Interviewer: The target is an ArpU-family phage transcriptional regulator from Terribacillus, shown here as what may be one domain of it.
Target sequence: MLEYISKADRKIVRKSVEDLFERYRMAKFLGKAEEEFKPLIDAIYRLPEVEKKLVVAKYLSNESEYLADYQVYSYHFDPPISQVTYTKIRDRAFLKLALIFNLCPELDLLGEKGNV
Starting minibinder, the first template: SRAARIIELLEEAAKGNPAEFEVAVDIILRMDSDDPPFGLSPSEGREIFRALVRATRAYRRRQEEEEAARS

A model of the two together, with the target as the first chain:
């Protein structure tokens, strides 16, 4: 699905999904996450295995704030994957979450053209 | 065709039915599978992507409208 959106749009999607994970981490810290974020967690665990592994390791773990991307693609994958492959897997997972939860409602994902 | 049937399912999901929206979610999760069971051409894939965007936005909008109507 990434082939249908621009590189600039991928950055917007990434920011929106990372903001969602920040809200999740805050809610979890306050002990208020389970009901509100259950649909997000369910969708993450339905992702393909490599996408799920990436998202769980980098964004759901309690130590996720302290993990660099390098540590994930070097040590949470066996065999390790490249930074380019890691970015593709992440952006694929993030686009799926953004669609399911409508995280980027103002983004022109349809490439609409004016009727002339 | 298979693409046309998928698009029809996504249009039903846009009507706000939770069971039909679950079909849309399943398609999203499977769209980038390394298994090409859909056999989609590039143009068919783009049409399905556009239908997914429309369905998910329409579903979420209807949910928001229903919650507002309950207040």
């Amino acid at each position: 699905m990434l082939e249908y959106i621009s590189k600039a749009d991928r950055k917007i999607v990434r920011k929106s999904v990372e903001d969602l994970f920040e809200r999740y981490r805050m809610a979890k810290f306050l002990g208020k996450a389970e009901e509100e974020f259950k649909p997000l967690i369910d969708a993450i665990y339905r992702l393909p295995e490599v996408e799920k592994k990436l998202v769980v390791a980098k964004y759901l773990s309690n130590e996720s704030e302290y993990l660099a991307d390098y540590q994930v693609y070097s040590y949470h994958f066996d065999p390790p994957i490249s930074q380019v492959t890691y970015t593709k897997i992440r952006d694929r997972a993030f686009l799926k979450l953004a669609l399911i939860f409508n995280l980027c409602p103002e983004l022109d994902l349809l490439g609409e053209k004016g009727n002339v | 065709s298979r693409a046309a049937r998928i698009i029809e399912l996504l249009e039903e999901a846009a009507k706000g039915n939770p069971a039909e929206f679950e079909v849309a979610v399943d398609i999203i999760l499977r769209m980038d599978s390394d298994d090409p069971p859909f056999g989609l051409s590039p143009s068919e894939g783009r049409e399905i992507f556009r239908a997914l965007v429309r369905a998910t936005r329409a579903y979420r909008r209807r949910q928001e409208e229903e919650e507002a109507a309950r207040s």

Designer: Every structure and outcome here is computed by a structure prediction model, and none has been tested in the lab.

Interviewer: The first mutant is V25Y/L29E/R46M. Positions 25 and 29 are on the binder's second helix, 46 on its third. How does it fare?

Designer: The modelled interface deteriorates badly, so the template stays. Leu29 lies against the target's Arg46, Leu47 and Ile100; Glu29 holds no steady contact. A charged side chain probably suits that greasy patch poorly. Tyr25 keeps Ile100 and adds Ala43 and Arg46, while Met46 still reaches the target's Tyr4. With three mutations together, the blame can't be assigned.

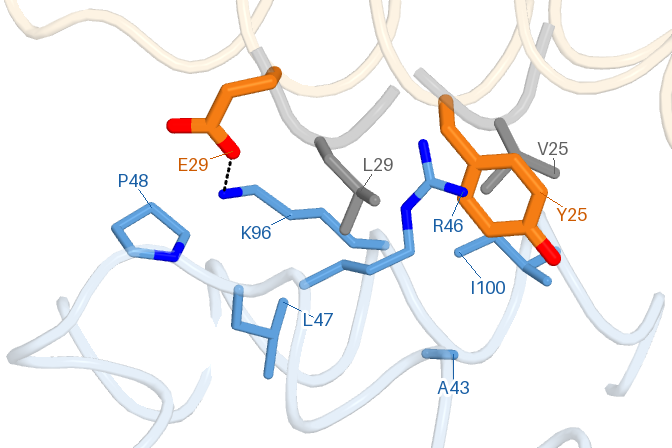
V25Y and L29E near the target's Ala43, Arg46, Leu47 and Ile100, with the old side chains gray, the new ones orange and the target's residues blue. Each close-up shows one of several predicted models, with close polar atoms joined by dashes; only those that persist from model to model count as bonds in the text.

Interviewer: Next is D32F/R57Y, one mutation in the loop after helix 2 and one on helix 3.

Designer: It is predicted to diminish binding, and the template is unchanged. Asp32's side chain hydrogen-bonds to the backbone of the target's Met1; Phe32 still touches Met1 but loses that bond and Lys96. Arg57 bonds to the backbone of Cys104 and Leu107 and lies against Pro105, whereas Tyr57 keeps none of this. Lost polar contacts at both sites are a plausible cause.

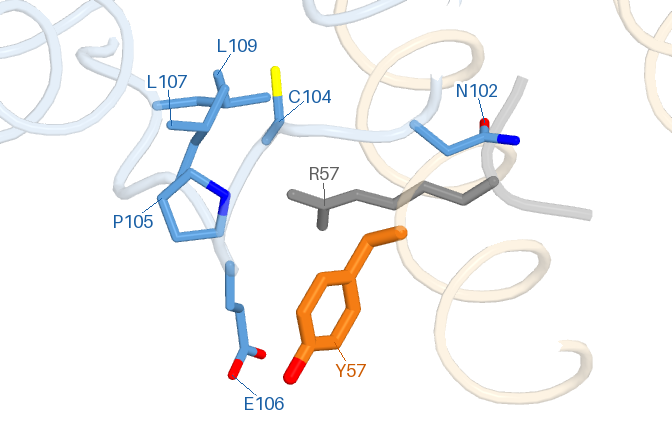
R57Y beside the target's Cys104, Pro105 and Leu107.

Interviewer: What about F21Y/L29Q/R46H?

Designer: This mutant scores below the template, which we keep. Tyr21 gains a hydrogen bond to the backbone of the target's Ile100, and His46 stays on Tyr4. Gln29 bonds to Ala43's backbone and keeps Leu47, but gives up Arg46 and Ile100. My inference is that a polar side chain fills this patch less well than leucine, though the three mutations aren't separated.

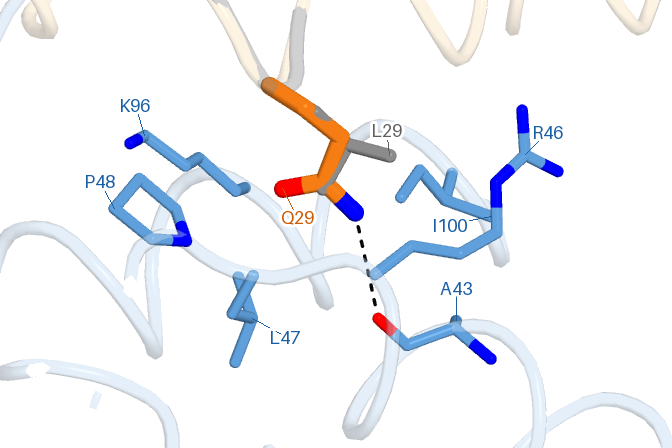
L29Q facing the target's Ala43, Arg46, Leu47 and Ile100.

Interviewer: Then E11R/M31F, on helices 1 and 2.

Designer: The modelled interface improves, and both mutations enter the template. Met31 touches only the target's Met1; Phe31 covers Met1 and Tyr4. The added aromatic contact may well help. Residue 11 has no steady target contact before or after, so its contribution is unknown.

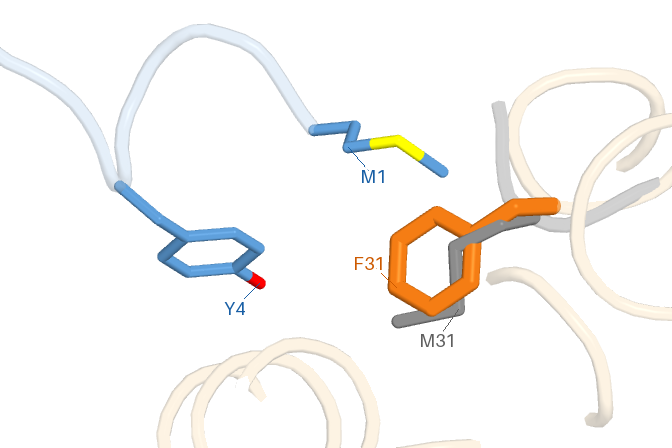
M31F at the target's Met1 and Tyr4.

Interviewer: On that new template, L29E/F49L changes one residue on each of helices 2 and 3.

Designer: Binding is far less likely, by the model, and the template holds. Phe49 normally sits among the target's Met1, Tyr4 and Ile5, and Leu29 on its own patch. Neither replacement can be placed with confidence, so there are no new contacts to interpret. Losing an aromatic ring and burying a charge could each contribute.

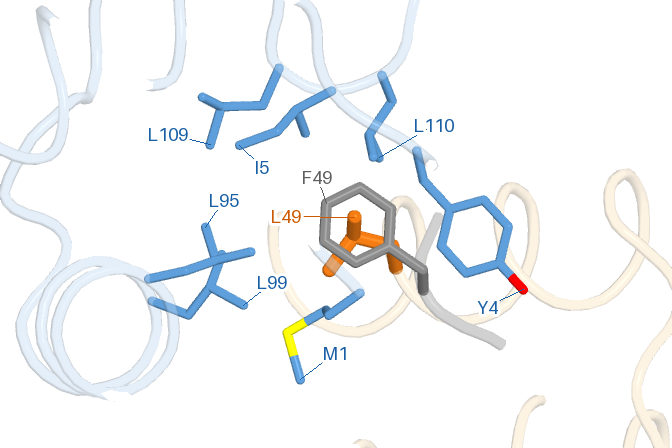
F49L around the target's Met1, Tyr4 and Ile5.

Interviewer: D26Y/L29F/R50A?

Designer: Roughly level with the template, so nothing is carried forward. Phe29 stays on Arg46, Leu47 and Ile100 and adds Ala43, though its backbone loses a hydrogen bond to Lys96. Tyr26 remains at the fringe of Arg46. Ala50 keeps contact with Leu110 but drops Arg50's bond to that residue's backbone. Gains and losses may cancel; at position 29, a large hydrophobic side chain at least looks tolerable.

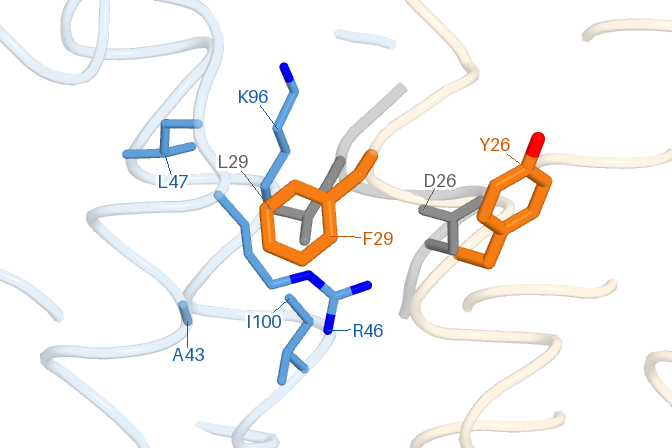
D26Y and L29F near the target's Ala43, Arg46, Leu47 and Ile100.

Interviewer: How about D32W/R46Y?

Designer: It is expected to hurt, so the template remains. Trp32 rests on Met1 and its backbone bonds to Lys96, but the side-chain bond from Asp32 to Met1's backbone is gone, as is contact with Arg92. Tyr46 still covers Tyr4. Neighboring Phe31 also loses Met1 and Tyr4, perhaps because the bulky tryptophan disturbs it.

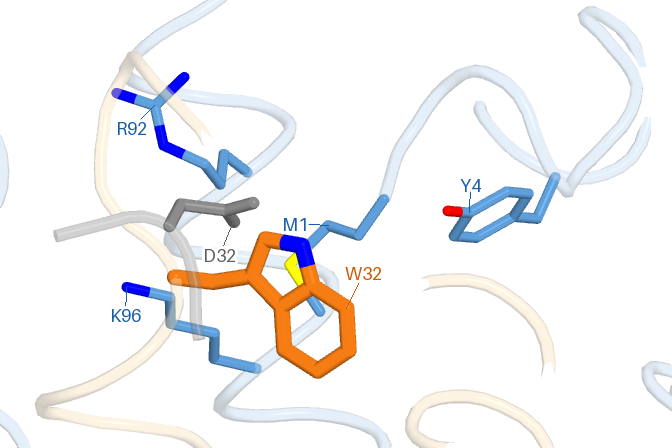
D32W among the target's Met1, Tyr4, Arg92 and Lys96.

Interviewer: E22K/R60F puts a new residue on helix 2 and another on helix 3.

Designer: The prediction barely moves, and the template stays as it is. Lys22 can't keep Glu22's salt bridge with the target's Arg46. Arg60 bonds to Ile100's backbone and touches Phe101 and Asn102; Phe60 instead lies against Ile100 and Asn102. The new hydrophobic contact may offset what is lost, but the pair can't prove it.

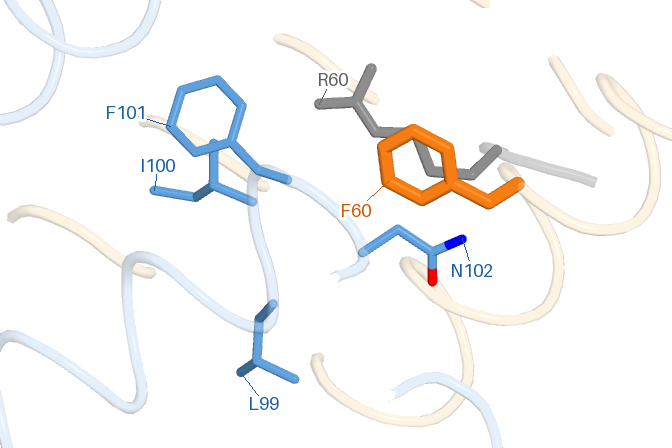
R60F beside the target's Ile100, Phe101 and Asn102.

Interviewer: And E22L/D32E?

Designer: The mutant scores far below the template and is dropped. Leu22 loses the salt bridge with Arg46. Glu32 keeps the negative charge, yet gives up the bond to Met1's backbone and hovers at the edge of Pro48 and Arg92. Glutamate is longer than aspartate, so size may matter here as well as charge.

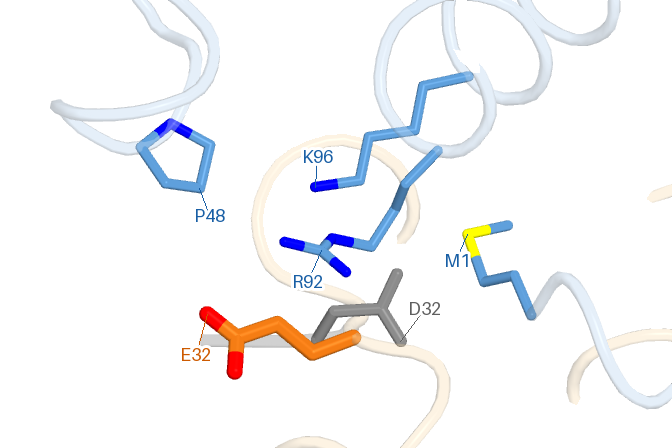
D32E near the target's Met1, Pro48, Arg92 and Lys96.

Interviewer: E22D/R57I keeps the charge at 22 and removes it at 57.

Designer: Predicted binding gets worse, and the template is retained. Asp22 preserves the salt bridge with Arg46, which draws suspicion toward Ile57. That residue loses the bonds to the backbone of Cys104 and Leu107, along with Pro105. Isoleucine's side chain can't hydrogen-bond, a likely handicap, although Asp22 isn't cleared.

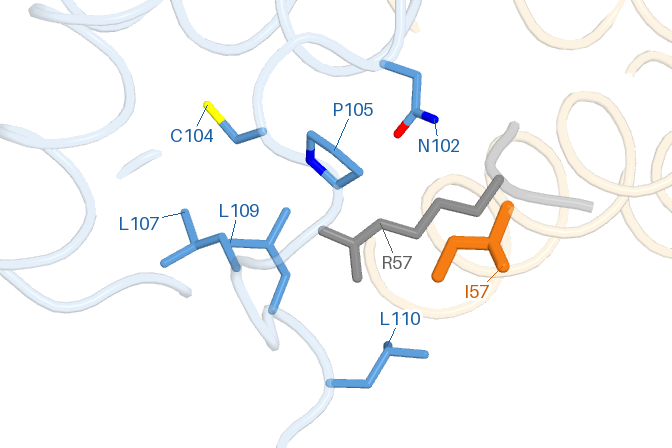
R57I by the target's Cys104, Pro105 and Leu107.

Interviewer: Three helix 3 mutations come together in F49E/R57M/R60L.

Designer: The modelled interface deteriorates sharply; the template survives. Glu49 bonds to Met1's backbone but loses Tyr4 and Ile5. Met57 moves to Asp108, and Leu60 keeps only Asn102. The whole binder also shifts, and Glu22's salt bridge disappears. Replacing an aromatic with a charge at 49 is a reasonable suspect, not an isolated cause.

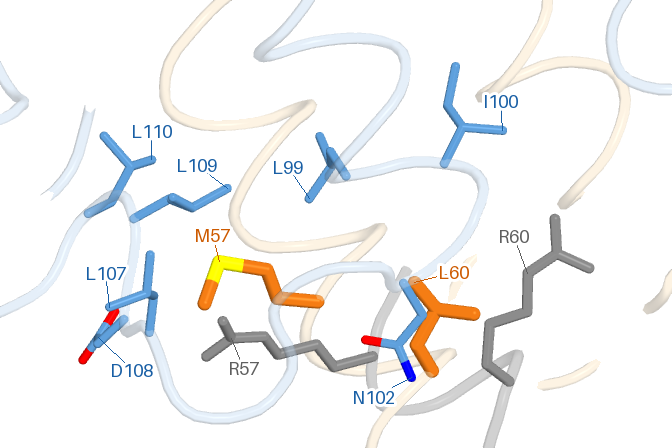
R57M and R60L around the target's Ile100, Asn102, Leu107 and Asp108.

Interviewer: Next, E22R/V53Y/R54E.

Designer: Much less likely to bind, by the model, so it isn't adopted. Tyr53 actually gains: it keeps Leu109 and Leu110, adds Leu99 and bonds to Leu107's backbone. Arg22 loses the salt bridge with the target's Arg46, and Glu54 only grazes Leu110, where Arg54 had lain. The extra contacts at 53 evidently don't rescue the mutant, and the contacts can't say which mutation does the damage.

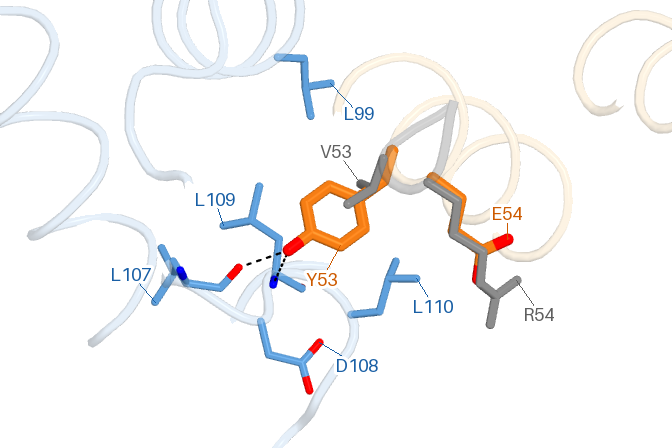
V53Y and R54E near the target's Leu99, Leu107, Leu109 and Leu110.

Interviewer: F21K/S33K adds two lysines, on helix 2 and in the following loop.

Designer: That is predicted to weaken binding, and the template doesn't change. Phe21 is only at the edge of Ile100, and Ser33 at the edge of Pro48; both lysines lose even that. Arg60 also drops its bond to Ile100's backbone. Swapping an aromatic for a charge beside Ile100 may hurt, but these slight contacts explain the result only partly.

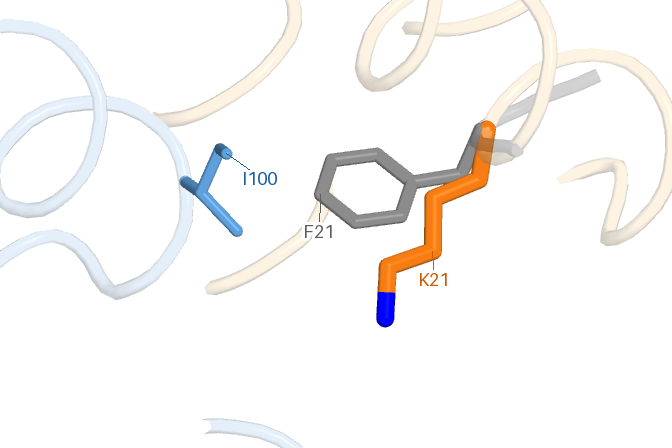
F21K next to the target's Ile100.

Interviewer: What does R50K/R57Q/E66L do on helix 3?

Designer: Essentially nothing overall, so the template stands. Lys50 keeps Leu110 but not the bond to its backbone. Gln57 merely skims Asn102 and Leu107, having lost Arg57's bonds and Pro105. Residue 66 is clear of the target throughout. Perhaps a polar side chain at 57 is easier to accommodate than a hydrophobic one, even without those bonds.

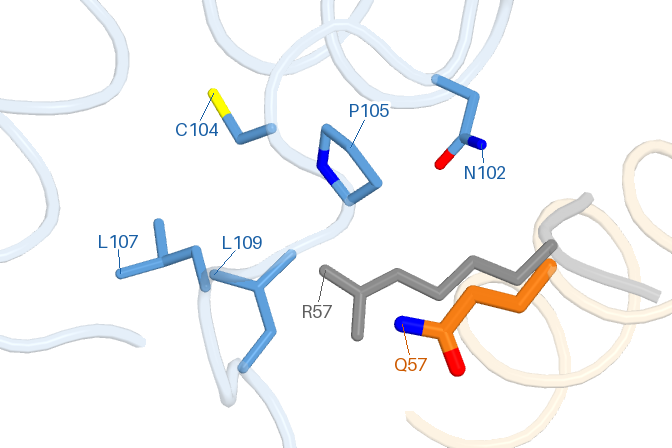
R57Q by the target's Asn102, Cys104, Pro105 and Leu107.

Interviewer: S33D/R46K/R60F is the next combination.

Designer: It scores above the template, and all three mutations are carried forward. Phe60 now covers Ile100, Phe101 and Asn102, trading Arg60's hydrogen bond for hydrophobic contact. Lys46 keeps the positive charge and the contacts with Tyr4. Asp33 stays at the edge of Pro48, while unchanged Asp32 gains a salt bridge with Lys96. Phe60's fit with its hydrophobic neighbors may help, but the credit is shared.

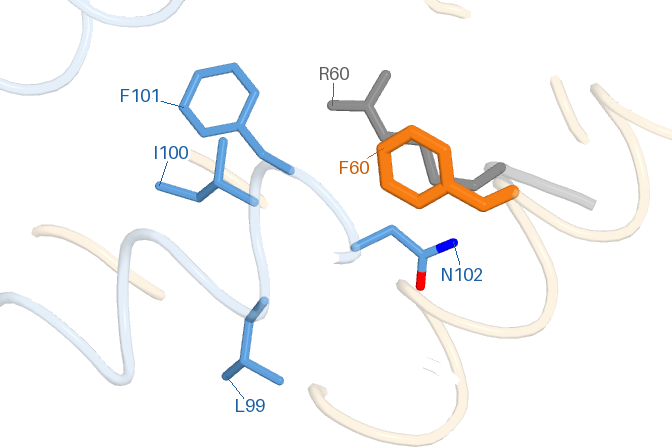
R60F against the target's Ile100, Phe101 and Asn102.

Interviewer: With that template, S41T/E64R?

Designer: The mutant is expected to bind less well, and is set aside. Thr41 touches nothing on the target, as Ser41 did before it, and Arg64 only brushes Asn102. Elsewhere, Glu22's salt bridge and Asp32's bond to Met1's backbone vanish. Nothing at the mutated positions explains why.

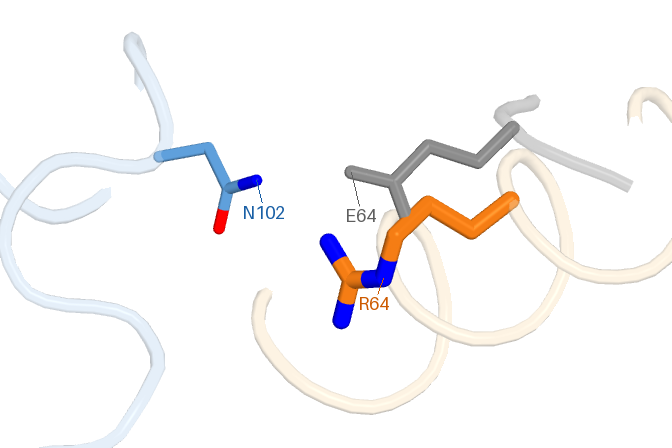
E64R near the target's Asn102.

Interviewer: E22F/F31W/D32S changes three residues around the end of helix 2.

Designer: The prediction worsens, leaving the template in place. Phe22 loses the salt bridge with Arg46. Trp31 keeps Met1 but not Tyr4, so a larger aromatic isn't automatically better. Ser32 loses the bond to Met1's backbone and the salt bridge with Lys96, leaving only weak contact with Pro48 and Arg92. The missing negative charge at 32 is one likely factor among three mutations.

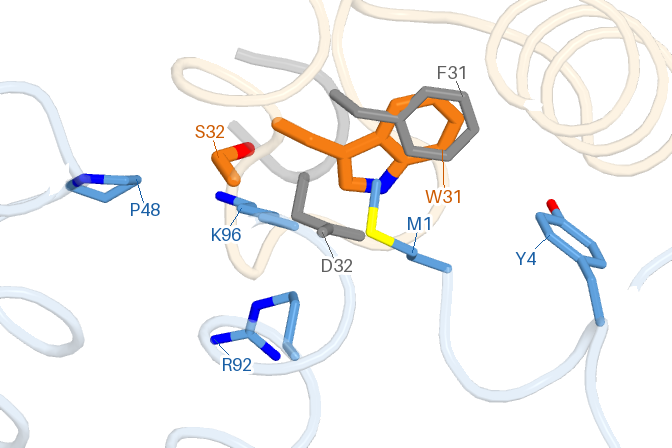
F31W and D32S among the target's Met1, Tyr4, Arg92 and Lys96.

Interviewer: And D32L/K46I/R54Y?

Designer: A large predicted loss, so the template is kept. Leu32 finds Met1, Leu95 and Lys96, but gives up Asp32's salt bridge and side-chain hydrogen bond. Ile46 remains on Tyr4. Tyr54 loses Leu110 and the salt bridge with Glu112, and nearby Arg50 loses its own bridge to Glu112. Removing charged partners probably costs more than the new hydrophobic contacts return.

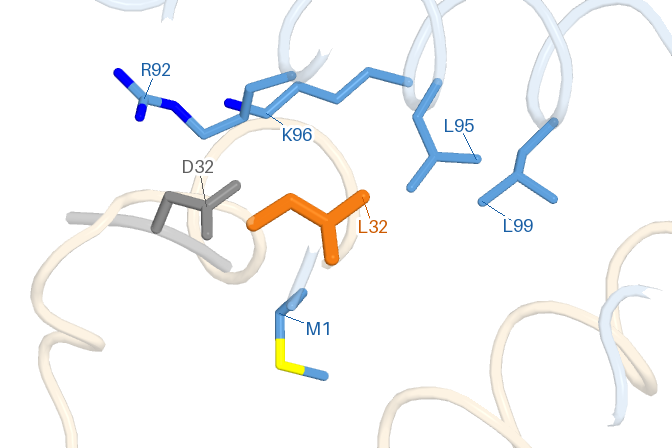
D32L near the target's Met1, Arg92, Leu95 and Lys96.

Interviewer: Which design finishes on top?

Designer: The S33D/R46K/R60F mutant, which also carries E11R/M31F. It is predicted to be far better than the starting design.
Final binder sequence: SRAARIIELLREAAKGNPAEFEVAVDIILRFDDDDPPFGLSPSEGKEIFRALVRATRAYFRRQEEEEAARS

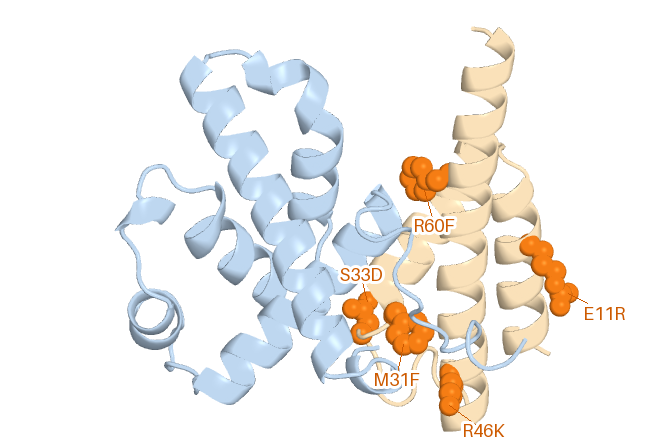
The whole modelled complex, with the target pale blue, the binder pale orange and the side chains that differ from the start as orange spheres.

Interviewer: So what does this target want from a binder?

Designer: The predictions favor hydrophobic side chains at 29, 31, 49 and 60. Leu29 suits the Leu47/Ile100 patch; phenylalanine is tolerated there, while glutamate and glutamine appear only in losing mutants. Phe31 covers Met1 and Tyr4, Phe49 adds Ile5, and Phe60 meets Ile100 and Phe101. Avoid a charge at 49, and don't assume leucine can replace either phenylalanine at 49 or 60.

Keep Asp32, between Met1's backbone and Lys96: phenylalanine, tryptophan, glutamate, serine and leucine all sit in losing mutants. At 46, lysine has the best support, though every residue tried there still touches Tyr4, so contact alone isn't enough. Arg54 pairs with Glu112, and both its replacements coincide with large losses. Position 57 seems to prefer a polar side chain over a hydrophobic one. Position 50 is more forgiving.

Glu22's bridge to Arg46 looks useful but not essential, since E22K comes out level alongside R60F. Most mutations were tried in company, so these are leanings, not rules.